Side-chain replacements in a minibinder against a DUF1579 protein

A phenylalanine set between an aspartate and a proline marks the site that a 78-residue helical minibinder was modelled to cover on a DUF1579 domain-containing protein from Bacteroidota. Every structure and binding outcome described here was computed, not measured.

Target sequence: MQKSLFLLLSILIAHTSFSQSIKDLNFLIGDWKVVETIYPGTEKEYQEIGKRTCEYYLNGSFIKCESLTVDQRNLRERSYAYIINYHKKEDVFLVTSLAHDFPLHGKHKWFLDKENKRINAISPKNVIEDRFFRATISYANEKKLVWNGWSSKFLNDKEWVQIFNDVTTKTD

Starting binder sequence: MTPEERKELVREVFDDRYYEYVDEIIDLLDGYDAYESNGGKPVDEDDEDSISDEQAAQLEMILDFAESQAADVLKRRA

In silico complex, binder last:
């Protein structure tokens, strides 16, 4: 009986030691200088420069990232945010994106790749924008995170248009 | 506001930061005009101007936002 209970307890402990949580995104937490290149490599390319602050939110169940950037062409401000939580059943991070200049909410799934120190993000095609979204966040350097985002009308690799490249440098 | 003025406003509000989406939104505005003219209901699914109730609701949010930006957009163009 005691050996069977020990084995059962060991199985439960081993099972839980591999589960993810919102704390696995701790590398996001902090204050960041942001240099964001919009539509990089295209004739529409421009930069927005400012800051991003990520912190635990709602009693540590969420992460909130807020950005305030300035369009370098006209000095207009842009304000946007990500709200992130962990969905245990699907083993995925759910993300809502909000921007002051777009009235619809973005919805994304973030998949953490600990081996490559990268987040891979996807979102489904929505009914208005008629485009898929994909992004990556590299945290191989925990003081310099690189965020990239792409969209496409189709899932094939040749149709992806890069929307942004954010080079974020920790300031705290 | 005429349908063409509506399209022009949406383009001016979204064609910069969101230029990759703006043509898709503009293309749906003909369908929104048909939806409104059909008593706020989808037209025949075989019609090229047919849009769903969900698309119409989201286009209303887009249009409401674009109209809220109208004075600011006109100042930038002046």
């Amino acid at each position: 009986m005691q050996k069977s209970l020990f084995l059962l307890l060991s199985i439960l402990i081993a099972h839980t030691s591999f589960s993810q949580s919102i704390k696995d995104l701790n590398f996001l937490i902090g204050d960041w200088k942001v240099v964001e290149t919009i539509y990089p490599g295209t004739e529409k390319e421009y930069q927005e420069i400012g800051k991003r602050t990520c912190e635990y939110y709602l009693n540590g169940s969420f992460i909130k990232c807020e950005s305030l950037t300035v369009d370098q062409r006209n000095l207009r401000e842009r304000s946007y945010a990500y709200i992130i939580n962990y969905h245990k059943k699907e083993d995925v991070f759910l993300v809502t994106s909000l921007a002051h200049d777009f009235p619809l909410h973005g919805k994304h799934k973030w998949f953490l790749d600990k081996e490559n120190k990268r987040i891979n993000a996807i979102s489904p095609k929505n009914v208005i924008e008629d485009r898929f979204f994909r992004a990556t966040i590299s945290y191989a350097n925990e003081k310099k995170l690189v965020w990239n985002g792409w969209s496409s009308k189709f899932l094939n690799d040749k149709e992806w248009v890069q929307i942004f490249n954010d080079v974020t440098t920790k300031t705290d | 506001m005429t349908p063409e003025e509506r399209k022009e406003l949406v383009r001016e509000v979204f064609d910069d930061r969101y230029y990759e989406y703006v043509d898709e939104i503009i293309d749906l505005l003909d369908g929104y005009d048909a939806y409104e003219s059909n008593g706020g209901k989808p037209v025949d699914e075989d019609d090229e101007d047919s849009i769903s109730d969900e698309q119409a609701a989201q286009l209303e949010m887009i249009l409401d936002f674009a109209e809220s930006q109208a004075a600011d957009v006109l100042k930038r163009r002046a």

In the starting model, that phenylalanine, target F102, touched binder F14, Y18 and I62. Binder helices 2 and 3 also met the target loop around I128, while the loop after helix 1 faced a group of charged target residues. Each round made one replacement in the running best, initially the starting design.

Round 1 tried Y19→P, and predicted binding stayed about level. The tyrosine at the start of helix 2 had rested against target Y39 and K44, whereas proline kept only Y39. Proline is often tolerated in a helix's first turn, and the K44 contact appeared dispensable. The running best was unchanged.

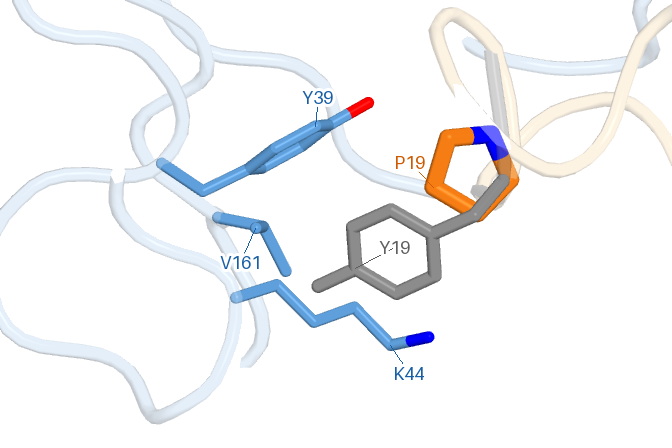
Y19→P beside target Y39, K44 and V161, with the old side chain gray, the new one orange and target residues blue. Here and below, any dashes link polar atoms that lie close in one sampled model; only those that persist from model to model count as bonds in the text.

In round 2, Q55→I made a far poorer predicted binder. This helix 3 glutamine had lain against target V127 and hydrogen-bonded to its backbone, a bond isoleucine's side chain cannot form. That loss may have mattered, but the variant could not be placed reliably, leaving its contacts unknown.

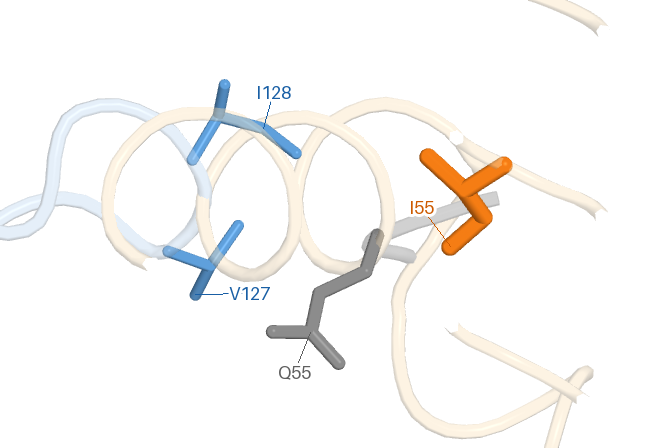
Q55→I near target V127 and I128, with the variant laid onto the earlier pose.

Binder R76→Y, in round 3, made little difference to the modelled interaction and was not kept. Near the end of helix 3, the arginine had sat close to the target's own R76. Tyrosine removed that pairing of like charges, touched target N74 and R76, and made a backbone hydrogen bond with N74. Binder I62 lost target F102 and P103, possibly offsetting any benefit.

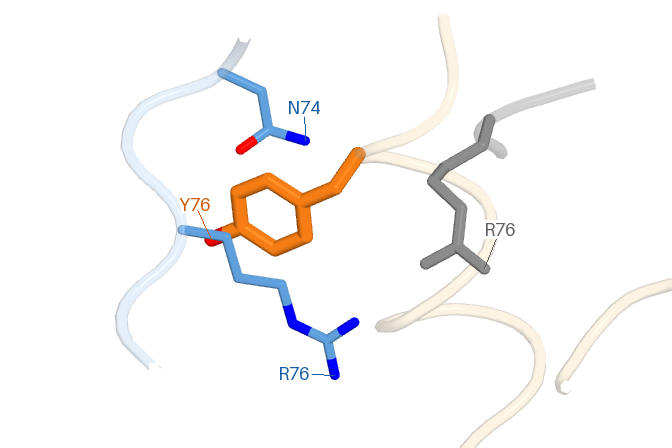
Binder R76→Y near target N74 and R76, with the old binder laid onto the new pose.

Round 4 introduced E54→R and gave a comparable predicted binder, so the starting design stayed. The helix 3 glutamate had touched target V127, while arginine found no lasting partner. Tolerance of a charge reversal suggested that this position contributed little.

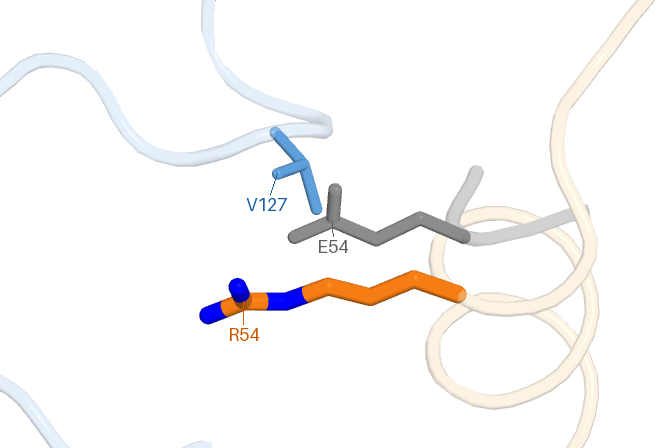
E54→R beside target V127.

With D16→Y in round 5, the modelled interaction was again about as strong, and the replacement was dropped. The loop aspartate had formed a salt bridge with target R73 while lying near negatively charged target D71. Tyrosine instead made a backbone hydrogen bond with R73 and both touched and hydrogen-bonded to target D101, apparently an even exchange.

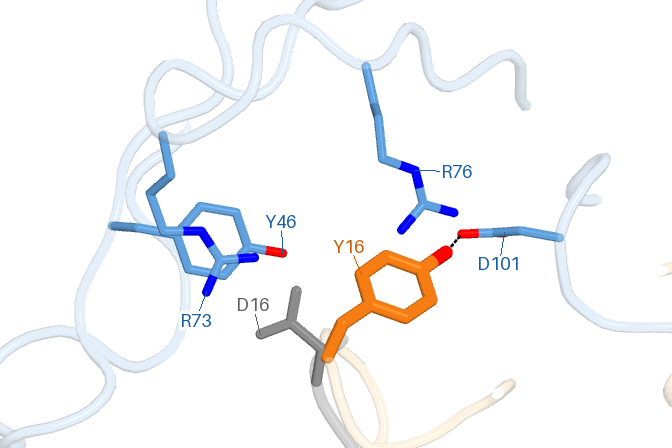
D16→Y among target Y46, R73, R76 and D101.

Round 6 tested D16→S, which changed neither predicted binding appreciably nor the running best. Serine replaced the salt bridge to target R73 with a hydrogen bond. Since three quite different side chains served similarly, aspartate's attraction to R73 may have been balanced by repulsion from target D71.

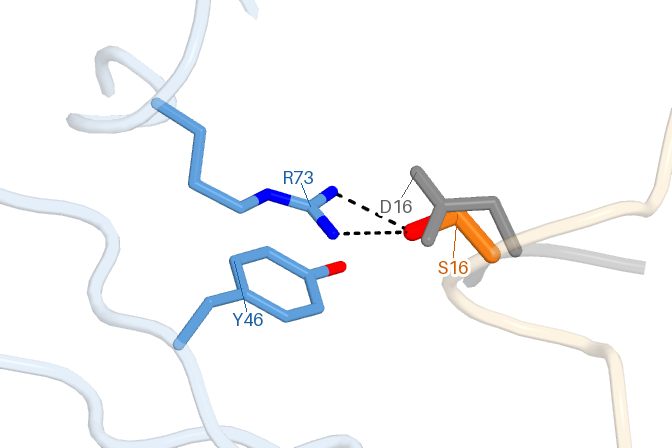
D16→S near target Y46 and R73.

In round 7, E20→I produced a better predicted binder and became the running best. The helix 2 glutamate had lain against target Y39 and R131, whereas isoleucine met target F102. The neighbouring binder loop also changed partners: D15 and R17 paired with target R76 and D101, while D16 and R17 lost their salt bridges to target R73 and E36. A nonpolar side chain probably avoided the cost of shielding a charge from water.

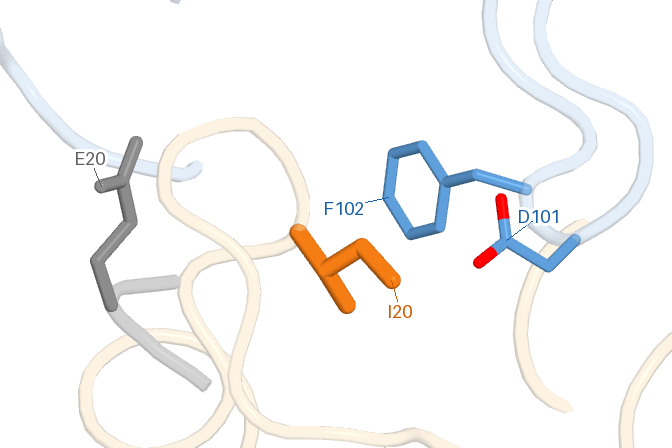
E20→I near target D101 and F102, with the old binder laid onto the new pose.

Round 8 added E24→T, and the modelled interaction grew stronger, so both replacements were carried forward. The helix 2 glutamate had touched target E129 and formed a salt bridge with target K153; threonine only grazed these and target I128 and D130. Removing a negative charge near the acidic pair may have helped, although the contacts alone did not explain the gain. The binder loop regained its original salt bridges, and I20 now lay against target Y39, R131 and I163.

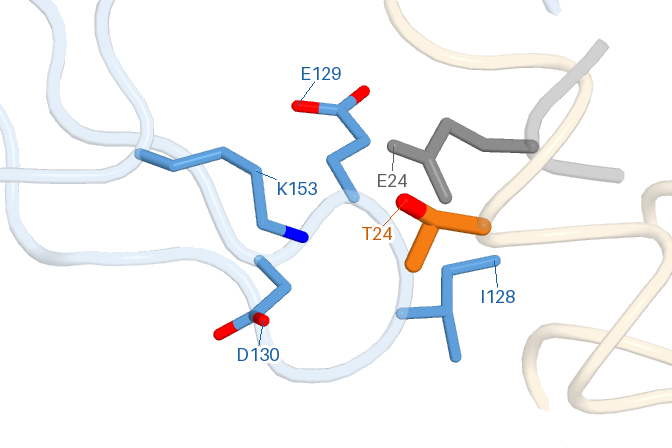
E24→T near target I128, E129, D130 and K153.

F65→L, in round 9, weakened the modelled interaction. Leucine kept this helix 3 position's contacts with target D101 and P103 and added F102, but binder F14 lost P103 and binder I62 lost target F102 and I128. The broad aromatic ring may have supported the surrounding packing better.

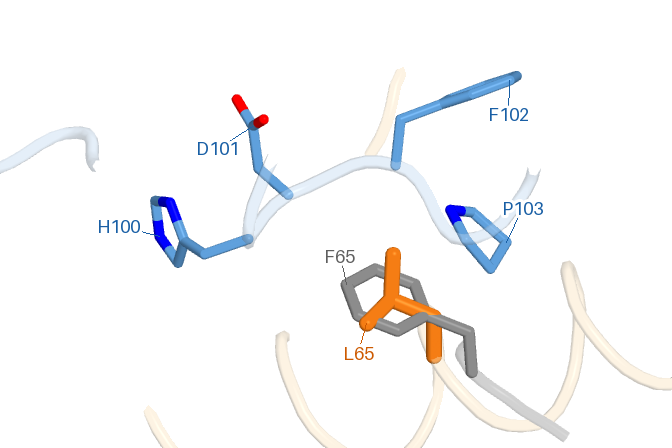
F65→L beside target H100, D101, F102 and P103.

Round 10 made L59→G, a poorer predicted binder. Leucine had covered target I128, whereas glycine made no consistent contact, and binder I62 slipped from target F102 and P103. Both the missing nonpolar surface and glycine's tendency to loosen a helix could have contributed.

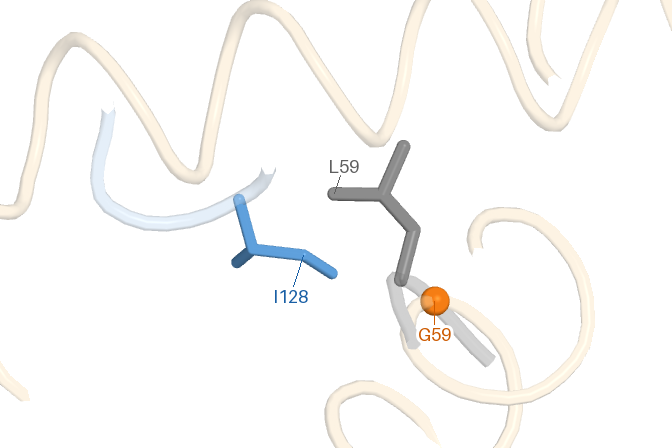
L59→G beside target I128.

After Q58→T in round 11, the modelled interaction was much weaker. Both side chains touched target L104 and I128 from helix 3, but only glutamine hydrogen-bonded to target N126. Threonine was probably too short to reach that partner, and its branched shape also suits helices less well.

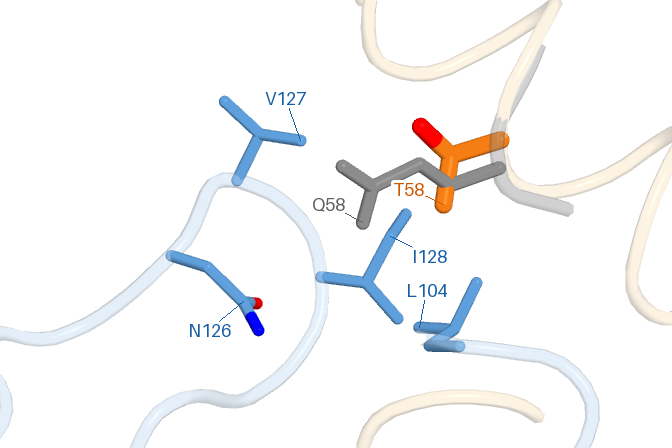
Q58→T among target L104, N126, V127 and I128.

In round 12, I25→E gave a poorer predicted binder. The helix 2 isoleucine had only brushed target I128, and glutamate was similarly marginal near target F102 and I128. However, binder I62 lost its contacts with both and with target P103, suggesting that a charge beside this nonpolar patch disturbed the neighbouring packing.

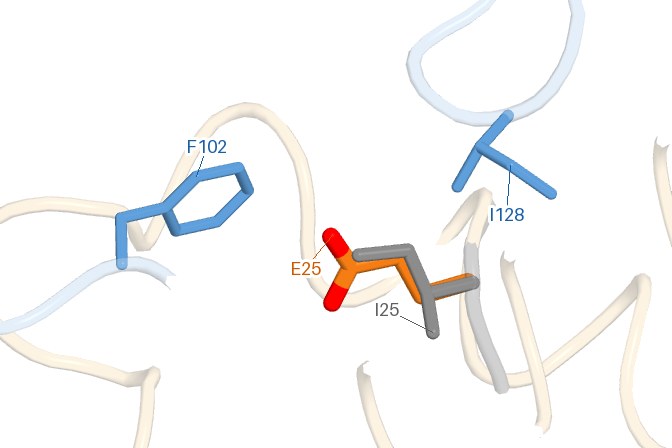
I25→E near target F102 and I128.

Round 13 tried F14→Y, and the modelled interaction weakened. Either ring reached from helix 1 to target F102 and P103, so the contacts offered no explanation. One possibility was the cost of placing a hydroxyl group in nonpolar surroundings.

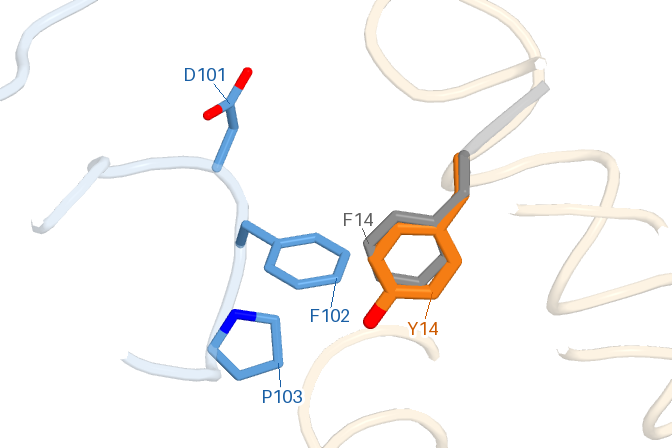
F14→Y beside target D101, F102 and P103.

I20→R, in round 14, yielded a much poorer predicted binder. Isoleucine's packing against target Y39, R131 and I163 gave way to a positive charge close to R131, and binder Y21 lost its contact with that arginine too. Isoleucine had thus outperformed both an acidic and a basic residue, consistent with a preference for nonpolar surface here.

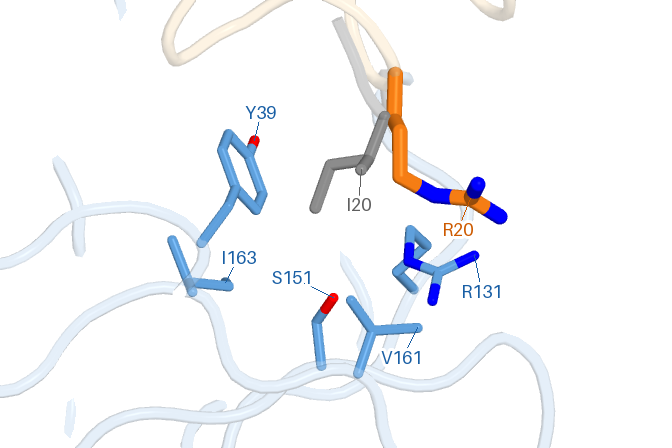
I20→R among target Y39, R131, S151, V161 and I163.

Round 15 introduced Q55→Y and weakened the modelled interaction. Tyrosine still touched target V127 but lost the hydrogen bond to its backbone and the contact with target I128. Together with the isoleucine variant, this suggested that bulk could not substitute for glutamine's well-placed amide.

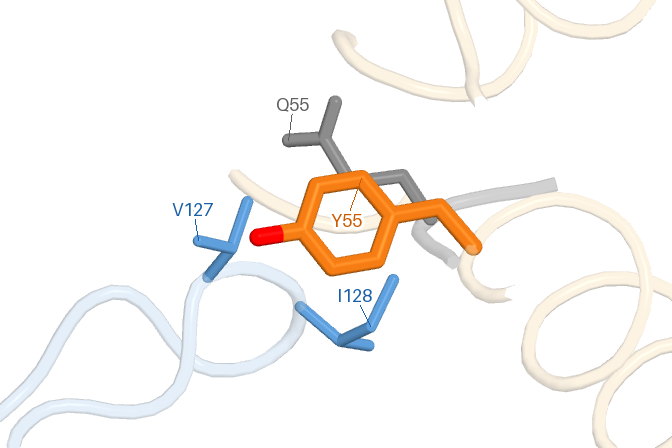
Q55→Y beside target V127 and I128.

With Y21→E in round 16, the design was a far poorer predicted binder. The helix 2 tyrosine had lain against target E129 and R131, while glutamate retained only E129, and the binder loop's salt bridges rearranged. A ring can pack along both charged side chains, whereas a carboxylate probably sat unfavourably beside E129.

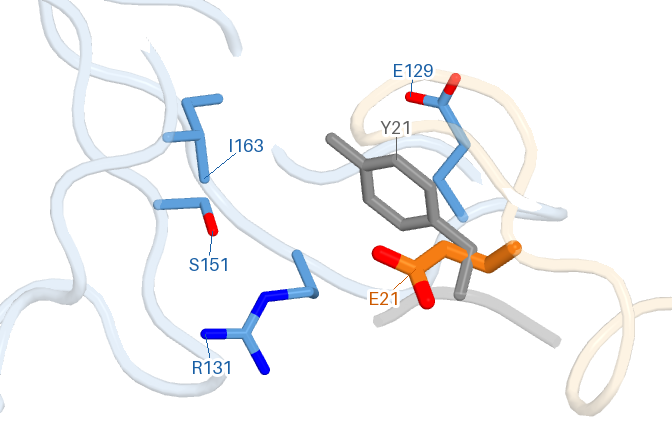
Y21→E near target E129, R131, S151 and I163.

Round 17 tested R17→E, and the modelled interaction became far weaker. The loop arginine had formed salt bridges with target E36 and E48, touched target I38 and R78, and made a backbone hydrogen bond with target Y39. Glutamate lost these contacts and brought a like charge near E48. Its new salt bridge with target R73 apparently could not compensate.

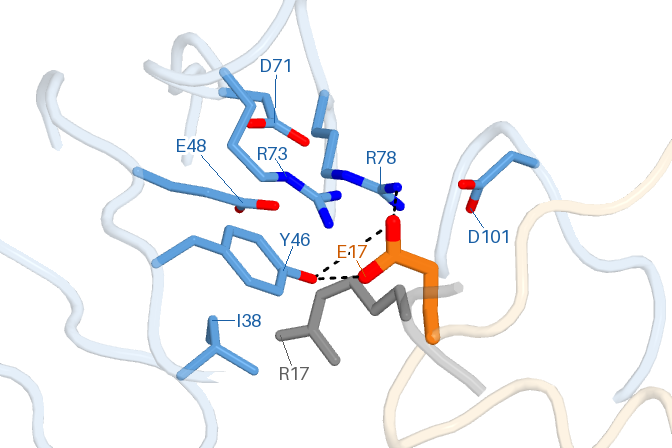
R17→E among target I38, Y46, E48, D71, R73, R78 and D101.

The best design overall was that of round 8, carrying E20→I + E24→T. It was a far better predicted binder than the start, and its interface was modelled with confidence.

Final binder sequence: MTPEERKELVREVFDDRYYIYVDTIIDLLDGYDAYESNGGKPVDEDDEDSISDEQAAQLEMILDFAESQAADVLKRRA

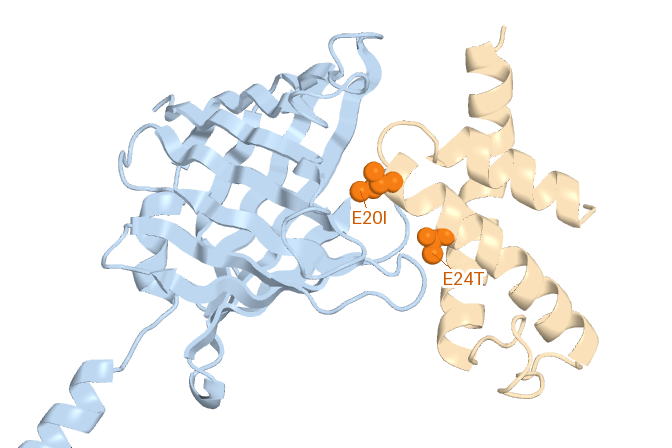
The whole final complex, with the target pale blue, the binder pale orange and the side chains from E20→I + E24→T as orange spheres.

Taken together, the predictions favoured nonpolar cover for target F102, P103, L104 and I128, supplied by binder F14, L59, I62 and F65, with isoleucine nearby at 25. They favoured isoleucine at binder position 20 against target Y39, R131 and I163, tyrosine at 21 across target E129 and R131, and small, neutral threonine at 24. The preferred polar anchors were arginine at 17 for target E36 and E48, and glutamines at 55 and 58 for the target's V127 backbone and N126.

Binder positions 16, 19, 54 and 76 tolerated the replacements tried. The predictions argued against a charge at 20, an acid at 17, 21, 24 or 25, glycine at 59, loss of either anchoring glutamine, and even the modest changes of F14 to tyrosine and F65 to leucine.